# Shaping a minibinder against a ribonuclease P protein

A phenylalanine on one of the target's helices marks this site, with a glycine next to it and strands carrying both aliphatic and polar side chains nearby. The target is the protein component of ribonuclease P from Prevotellaceae, and the binder is a helical miniprotein of 91 residues. All structures and binding effects here are computed, and none has been measured.

Target sequence: MERTVHRLTFPKRERMVSQRQIDELFGGGHSSSLAAYPLRAVFLKKERQQGDSPVQLLISVPKKRFHHAVDRNRVKRQIREGWRSHQQVLREALPSDQQLLVALVWLSDQHLLTNEVENRVVSLIQRISEKL

Starting binder: SEDEEEERFVREIYRLAENGGDLVEILFLMVRYVIRSRDPNAISRLRELYAEVVRIAVKAVSEERLIELFEQLIEAYDILIDLIELLERRQ

Modelled complex:
């Protein structure tokens, strides 16, 4: 009954990445990059296809930075809260026929205070919006 | 010939990508090659090589390894951008 045991595990929803998303962000060589240490953003403005959200966010907190999932999930929640609270700036700057793909990656082995993480996210959002 | 040597190098880079090689190390191999070739289109060539390496790597990895690939690509892309900016300043 090994299959029944697998049904009881929670999937890692916070790390859902598709081959299409990776190919779009990196495969054309046209993405931009900005840093607000310990965050790095890679982003691309592209033609919006039917069914696409205007802004799509991918968050990575690598296992090499935090060994335990609880630590990685804490950082992801901090990033997501800052993003959710301020992403409207990006939606308003983005033309209606375009989509923005953003990948955020965490580059530190250390936690920051929640307001410090949110300040970095806000800084990146504002700087991205200026390049739209 | 230099064209044949370039083709062999490019195939080797693509083969490393297909086999799940470290993308940051692959990037440094590409940078050294492009710089040594003294290609006047070095920046454009580097972007093209990186884009194709990404496409190969994305097709080669399993669904379970996509997150690891994504993390490597962020690190490699960050390095690529810094190198391109350096090359642009020297022009």

The starting binder has no reliably modelled position on the target. Every swap is made in the binder, and each design is built on and compared with the best design so far.

## Leu66Pro/Ile67Gln

The predicted effect of Leu66Pro/Ile67Gln is negative. The binder has no settled placement before or after, so contacts cannot explain this. Both swaps remove hydrophobic side chains from its fourth helix, and proline, lacking a backbone NH, may also disturb that helix.

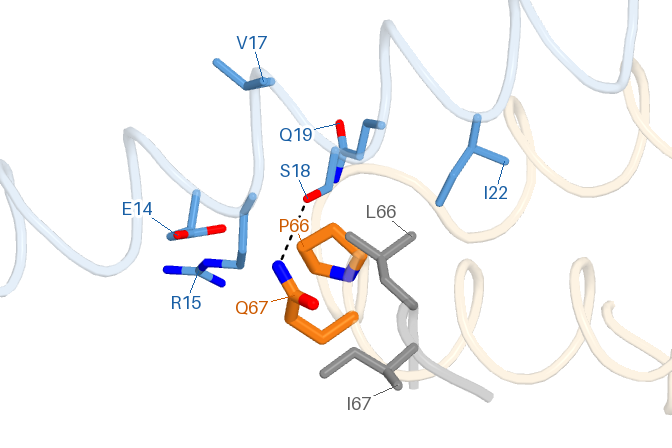
Leu66Pro/Ile67Gln near the target's Val17, Ser18, Gln19 and Ile22, with old side chains in gray, new ones in orange and target residues in blue. Throughout, dashed lines are the polar contacts of just the one model drawn; some don't hold up in repeat predictions, and the text doesn't count them.

## Arg55Lys/Phe70Leu

With Arg55Lys/Phe70Leu, the binder is expected to be weaker than the start. The third helix keeps its positive charge and the fourth trades an aromatic ring for a smaller hydrophobic group, but the docking remains too uncertain to offer a reason.

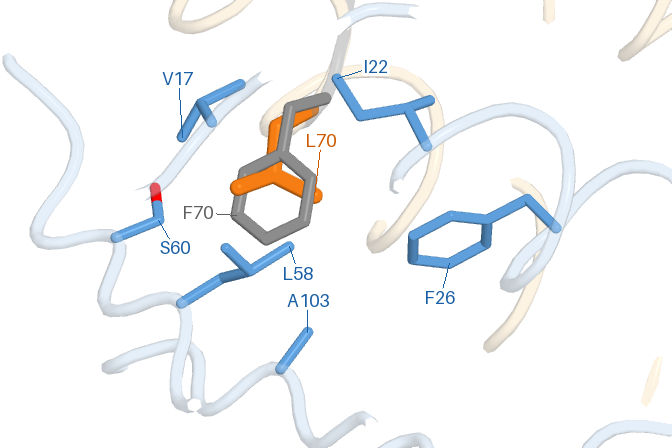
Phe70Leu with the target's Val17, Ile22, Phe26 and Leu58.

## Arg47Phe/Leu69Glu/Glu71Ile

Arg47Phe/Leu69Glu/Glu71Ile is predicted to bind more weakly. Two charged residues turn hydrophobic and a leucine turns acidic. Again there are no dependable contacts to interpret, and the starting sequence stays in place.

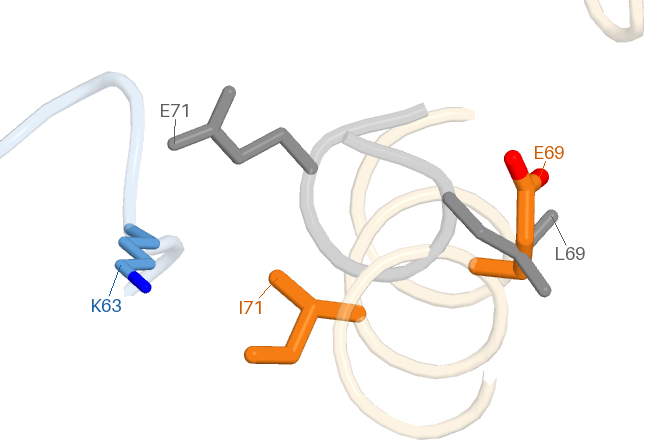
Glu71Ile and Leu69Glu with the target's Lys63, the old binder laid onto the new pose.

## Glu71Asp/Ile74Ala

The modelled interaction gets much stronger with Glu71Asp/Ile74Ala. The binder now takes up a defined position, with Asp71 hydrogen-bonding to the target's Ser60 and resting against Pro62, and Ala74 meeting the target's Val105.

Both swaps shorten side chains on the same face of the fourth helix, which plausibly lets it approach the target's strands. Their contributions cannot be separated, and both are carried forward.

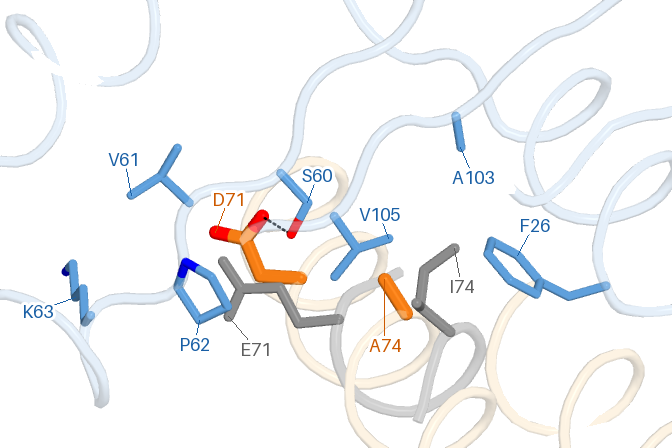
Glu71Asp/Ile74Ala with the target's Ser60, Pro62 and Val105.

## Ser62Arg/Leu73Ile/Asp78Asn

Ser62Arg/Leu73Ile/Asp78Asn has a large positive predicted effect. Where Leu73 only grazed the target's Ile22 and Phe26, Ile73 sits against Phe26. Asn78 replaces the aspartate's salt bridge to the target's Arg40 with a hydrogen bond, staying in contact with Arg40 and Leu107. Loop position 62 has no lasting partner as either serine or arginine.

Elsewhere, the binder's Val61 reaches the target's Gln19 and its Tyr50 leaves Phe26, suggesting that it settles a little differently. No single swap can take the credit, and all three join the best design so far.

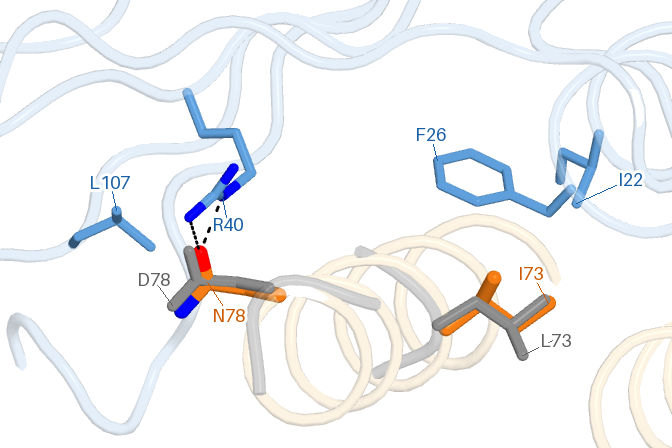
Asp78Asn and Leu73Ile with the target's Ile22, Phe26, Arg40 and Leu107.

## Phe70Leu/Asp82Thr

Phe70Leu/Asp82Thr leaves predicted binding essentially unchanged. Phe70 lies between the target's helix and strands, touching Val17, Ile22, Phe26, Leu58, Ile59, Ser60 and Ala103, of which leucine keeps only Val17, Ile22 and Leu58. Thr82 gives up the salt bridge to the target's Arg40.

The binder's Leu66 picks up the target's Val17, which may compensate in part, but the contacts do not really explain why so much loss costs so little. Neither swap is kept.

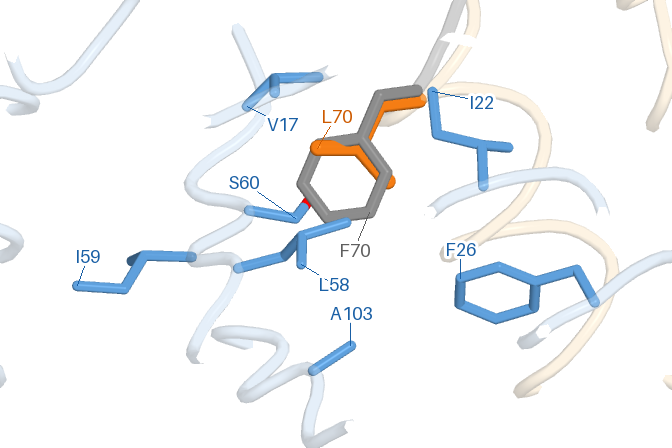
Phe70Leu among the target's Val17, Ile22, Phe26, Leu58, Ile59, Ser60 and Ala103.

## Val54Ala/Arg55Glu

Val54Ala/Arg55Glu is expected to be a far weaker binder. In the third helix, Val54 covered the target's Phe26 and Gly27, while Arg55 hydrogen-bonded to the Gly27 backbone. After the swaps, the binder no longer docks in a dependable way.

Alanine offers less hydrophobic surface, and glutamate cannot donate to a backbone carbonyl and may be repelled by the target's nearby Asp23. Either change could be responsible.

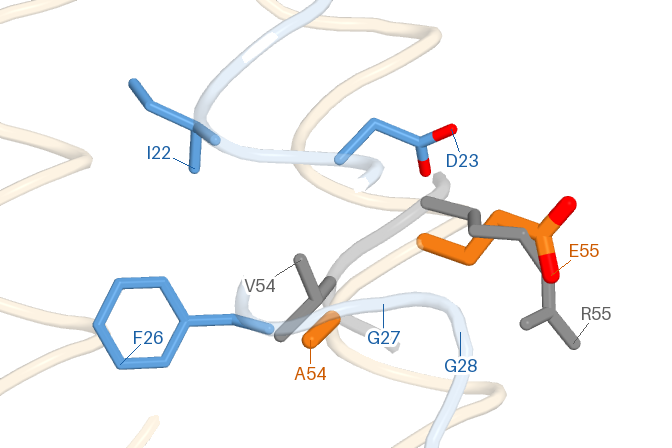
Arg55Glu/Val54Ala with the target's Asp23, Phe26 and Gly27.

## Arg55Lys/Phe70Leu/Tyr77His

The modelled interaction weakens with Arg55Lys/Phe70Leu/Tyr77His. Lys55 still lies against the target's Gly27 but loses the backbone hydrogen bond, so positive charge alone does not reproduce arginine's contact. Leu70 loses the target's Ile59, Ser60 and Ala103, while His77 keeps tyrosine's partners, Phe26 and Val42, with a smaller, more polar ring.

Since Phe70Leu was tolerated alongside Asp82Thr, suspicion falls more on the other two swaps.

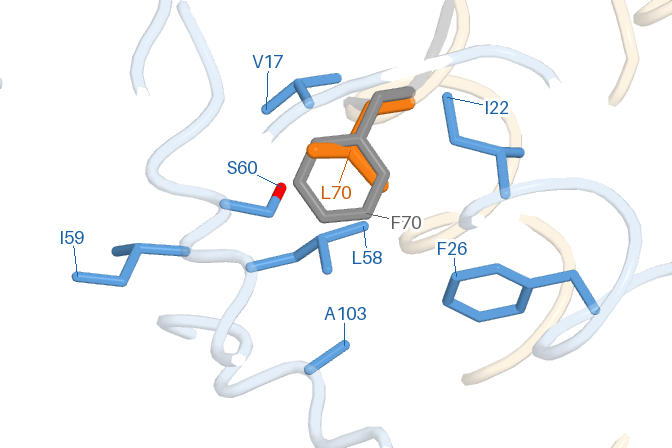
Phe70Leu with the target's Ile22, Phe26, Ile59, Ser60 and Ala103.

## Val61Ser/Ile73Val/Tyr77His

For Val61Ser/Ile73Val/Tyr77His, the predicted effect is negative. Ser61, in the binder's loop, only brushes the target's Gln19, where valine made firm contact. Val73 keeps the target's Phe26 and adds Ile22, and His77 stays against Phe26 and Val42.

Few partners disappear, so the contacts explain little. All three side chains are smaller or more polar, and they probably bury less hydrophobic surface.

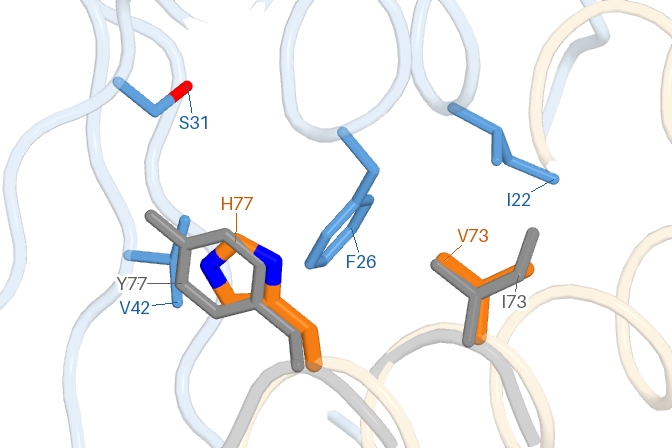
Tyr77His and Ile73Val with the target's Ile22, Phe26 and Val42.

## Leu66Pro/Tyr77His/Ile81Met

Leu66Pro/Tyr77His/Ile81Met is predicted to bind much more weakly. Leu66 nestled against the target's Ser18, Gln19 and Ile22, whereas proline merely skims Val17 and Ile22, and the binder's Val61 also leaves Gln19. His77 retains the target's Phe26 and Val42, and Met81 retains Arg40.

A salt bridge appears between the binder's Glu68 and the target's Lys63, and the binder's Ile73 reaches Ile22. These gains apparently cannot offset the losses, which are clearest around the proline.

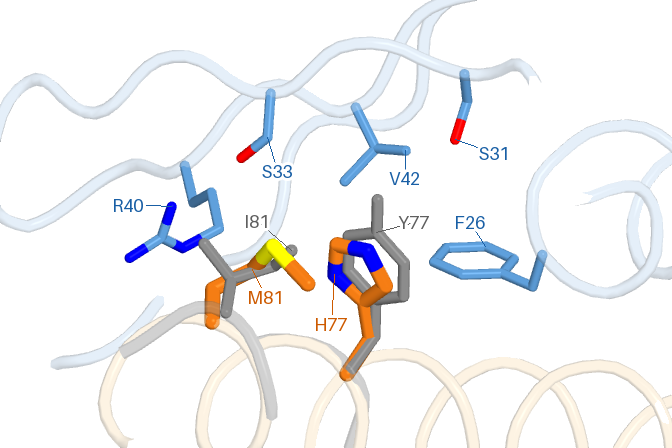
Tyr77His and Ile81Met with the target's Phe26, Arg40 and Val42.

## Ile67Ser/Asp82Phe

Ile67Ser/Asp82Phe makes little difference to the modelled interaction. Ser67 lets go of the target's Val17, Phe82 loses the salt bridge to Arg40, and the binder's Val61 slips off Gln19. These contacts seem dispensable, particularly the salt bridge, which has now been removed twice without a clear penalty. The best design so far stands.

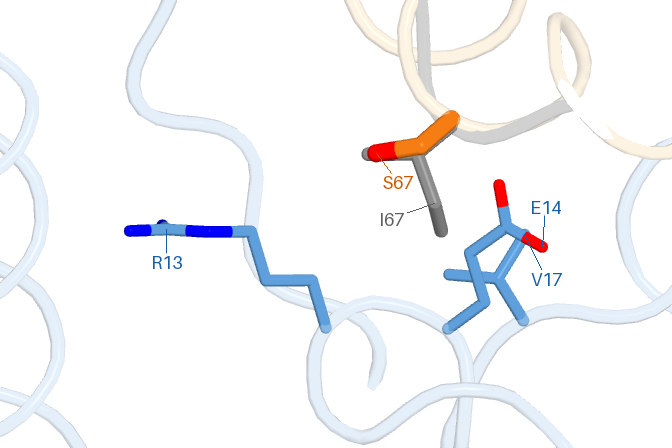
Ile67Ser with the target's Arg13, Glu14 and Val17.

## Leu66His/Asn78Tyr

The predicted effect of Leu66His/Asn78Tyr is strongly negative. His66 holds none of leucine's contacts with the target's Ser18, Gln19 and Ile22. Tyr78 still lies against the target's Arg40 and Leu107, but without asparagine's hydrogen bond. The fourth helix thus loses its hold at two separate places, and either may account for the drop.

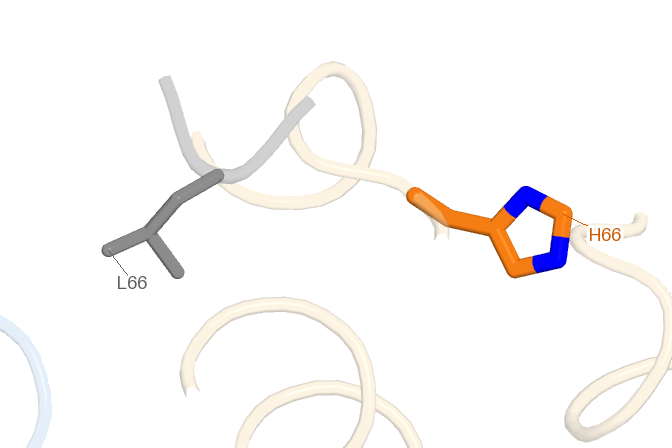
Leu66His, with the old binder laid onto the new pose and no target residue close enough to be drawn.

## Asp71Ser/Ile81Val

With Asp71Ser/Ile81Val, the design is expected to be a weaker binder. Ser71 loses the hydrogen bond to the target's Ser60 and only brushes that residue, Pro62 and Lys63. Val81 keeps the target's Arg40 and adds Ser33.

Position 71 is the likelier cause. Shortness alone seems insufficient there, since serine lacks both the reach and the charge of a carboxylate.

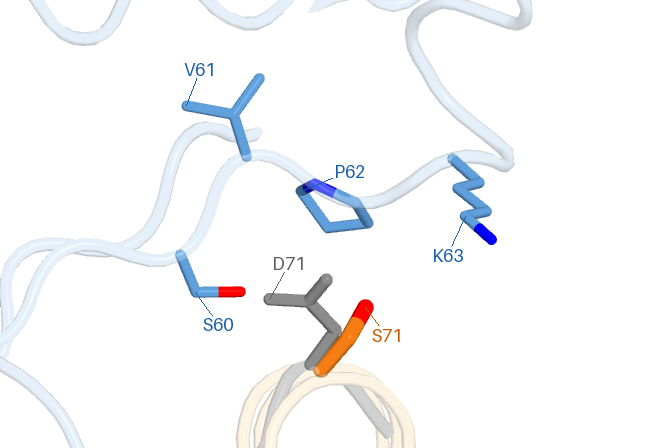
Asp71Ser with the target's Ser60, Val61, Pro62 and Lys63.

## Arg55Asn/Asn78Gln

Arg55Asn/Asn78Gln weakens the modelled interaction. Asn55 hydrogen-bonds to the target's Asp23 instead of the Gly27 backbone. Gln78 preserves the hydrogen bond to the target's Arg40 and the contact with Leu107, and the binder's Leu66 gains Val17.

With position 78 so little altered, the result suggests that a bond to Asp23 is a poor substitute for arginine's hold on Gly27.

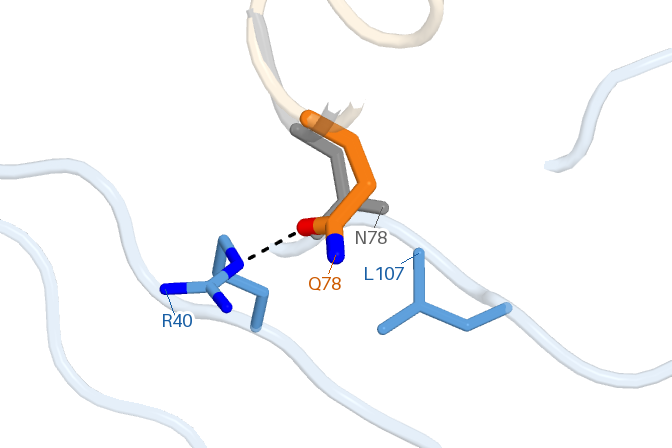
Asn78Gln with the target's Arg40 and Leu107.

## Arg55Phe/Tyr77Leu/Glu85Val

Arg55Phe/Tyr77Leu/Glu85Val is predicted to bind far more weakly, and its placement on the target becomes uncertain. Phenylalanine cannot make arginine's hydrogen bond to the target's Gly27, and leucine removes the ring that lay against Phe26 and Val42. Glu85 had only a glancing contact with the target's Arg40, so the first two swaps are the more plausible causes.

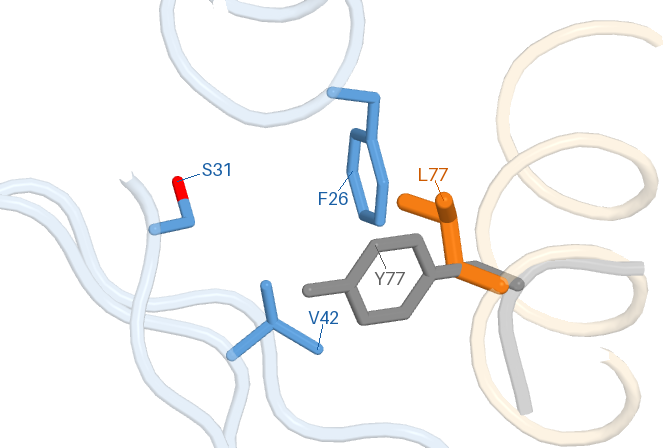
Tyr77Leu with the target's Phe26, Ser31 and Val42, the variant laid onto the earlier design's pose.

## Asp71Glu/Ala74Leu

The modelled interaction gets much weaker with Asp71Glu/Ala74Leu. Glu71 has the same charge as aspartate, yet loses the hydrogen bond to the target's Ser60 and only skims the stretch from there to Lys63. Leu74 touches the target's Phe26 as well as Val105, but the binder's Val54 loses Gly27 and its Phe70 loses Ile59.

This pair restores roughly the starting bulk at both positions. The losses elsewhere suggest that larger side chains prop the binder away from the target.

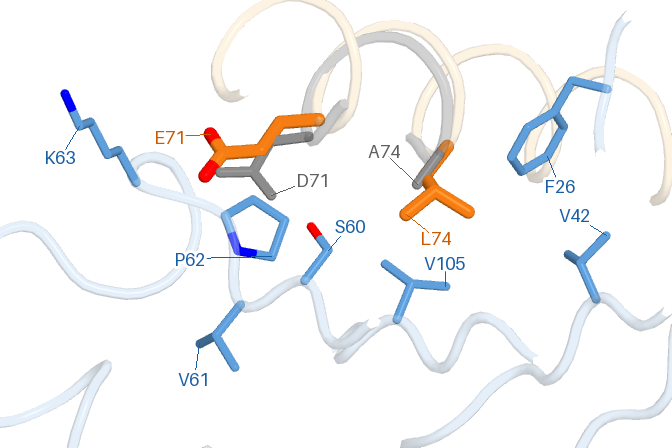
Ala74Leu/Asp71Glu with the target's Phe26, Ser60, Pro62 and Val105.

## Val61Ser/Leu66Pro/Ile81Met

Val61Ser/Leu66Pro/Ile81Met has a negative predicted effect. This time Ser61 hydrogen-bonds to the target's Gln19, which the binder's Glu63 also contacts, and Met81 reaches the target's Ser33 as well as Arg40. Pro66, however, again trades leucine's close fit for faint contact with the target's Val17 and Ile22.

The penalty is smaller than for Leu66Pro/Tyr77His/Ile81Met, perhaps because Tyr77 is retained or because the new Gln19 contacts compensate.

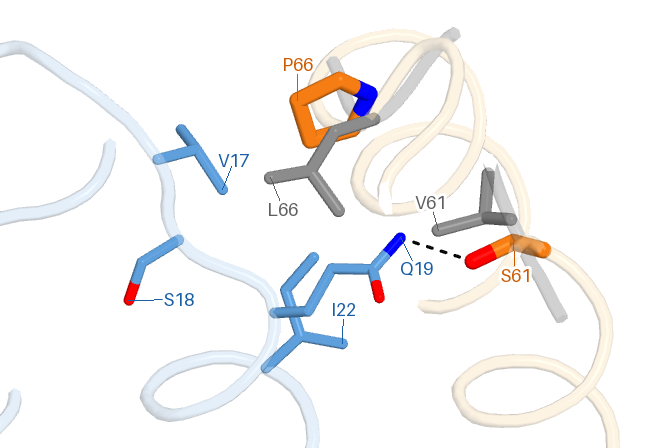
Leu66Pro and Val61Ser with the target's Val17, Ser18, Gln19 and Ile22.

## Arg55Ala/Lys59Glu

Arg55Ala/Lys59Glu is expected to be a much weaker binder. Ala55 leaves the target's Gly27 and only grazes Asp23, while Glu59 loses lysine's faint contact with Gln19. The binder's Glu75 gains a salt bridge to the target's Arg65, to little apparent benefit.

The lost backbone hydrogen bond is again a likely cause, though making this helix more negative near the target's Asp23 may also contribute.

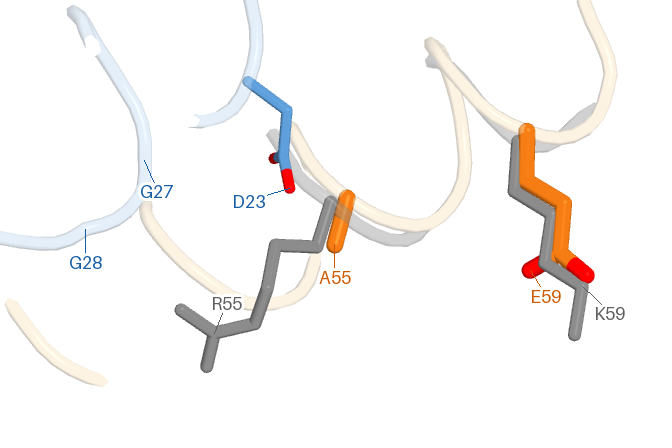
Arg55Ala/Lys59Glu with the target's Asp23, Gly27 and Gly28.

## The final design

The best design overall carries Ser62Arg/Glu71Asp/Leu73Ile/Ile74Ala/Asp78Asn. It is predicted to bind much more tightly than the start, with a confidently modelled interface.

Final binder: SEDEEEERFVREIYRLAENGGDLVEILFLMVRYVIRSRDPNAISRLRELYAEVVRIAVKAVREERLIELFDQIAEAYNILIDLIELLERRQ

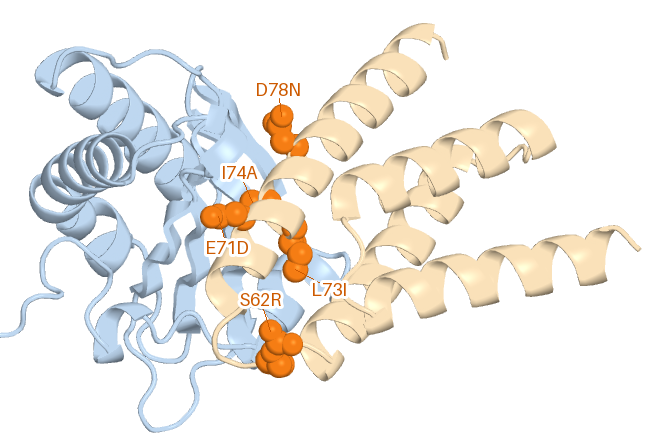
The final complex, with the target in pale blue, the binder in pale orange and side chains that differ from the start as orange spheres.

## What this target wants

The predictions favor a helix lying close against the target's strands, with a short carboxylate at binder position 71 for Ser60 and a small residue at 74 facing Val105. Around these, they favor hydrophobic cover: the binder's Val54, Ile73 and Tyr77 on the target's Phe26, and its Val58, Leu66 and Phe70 on Ile22. Phe70 reaches the most widely, although leucine was tolerated there in one combination.

The preferred polar contacts depend on geometry as well as charge. The binder's Arg55 holds the target's Gly27 backbone, a bond no tested replacement keeps, and its Asn78 offers a neutral amide to Arg40. The binder's Asp82 salt bridge and Ile67 contact appear optional, while its Glu75 salt bridge to the target's Lys64 is untested.

The predictions disfavor added bulk at binder positions 71 and 74, serine at 71, proline or histidine at 66, and replacing Arg55 or Tyr77. Because the swaps always came in groups, each of these preferences is an inference from combinations.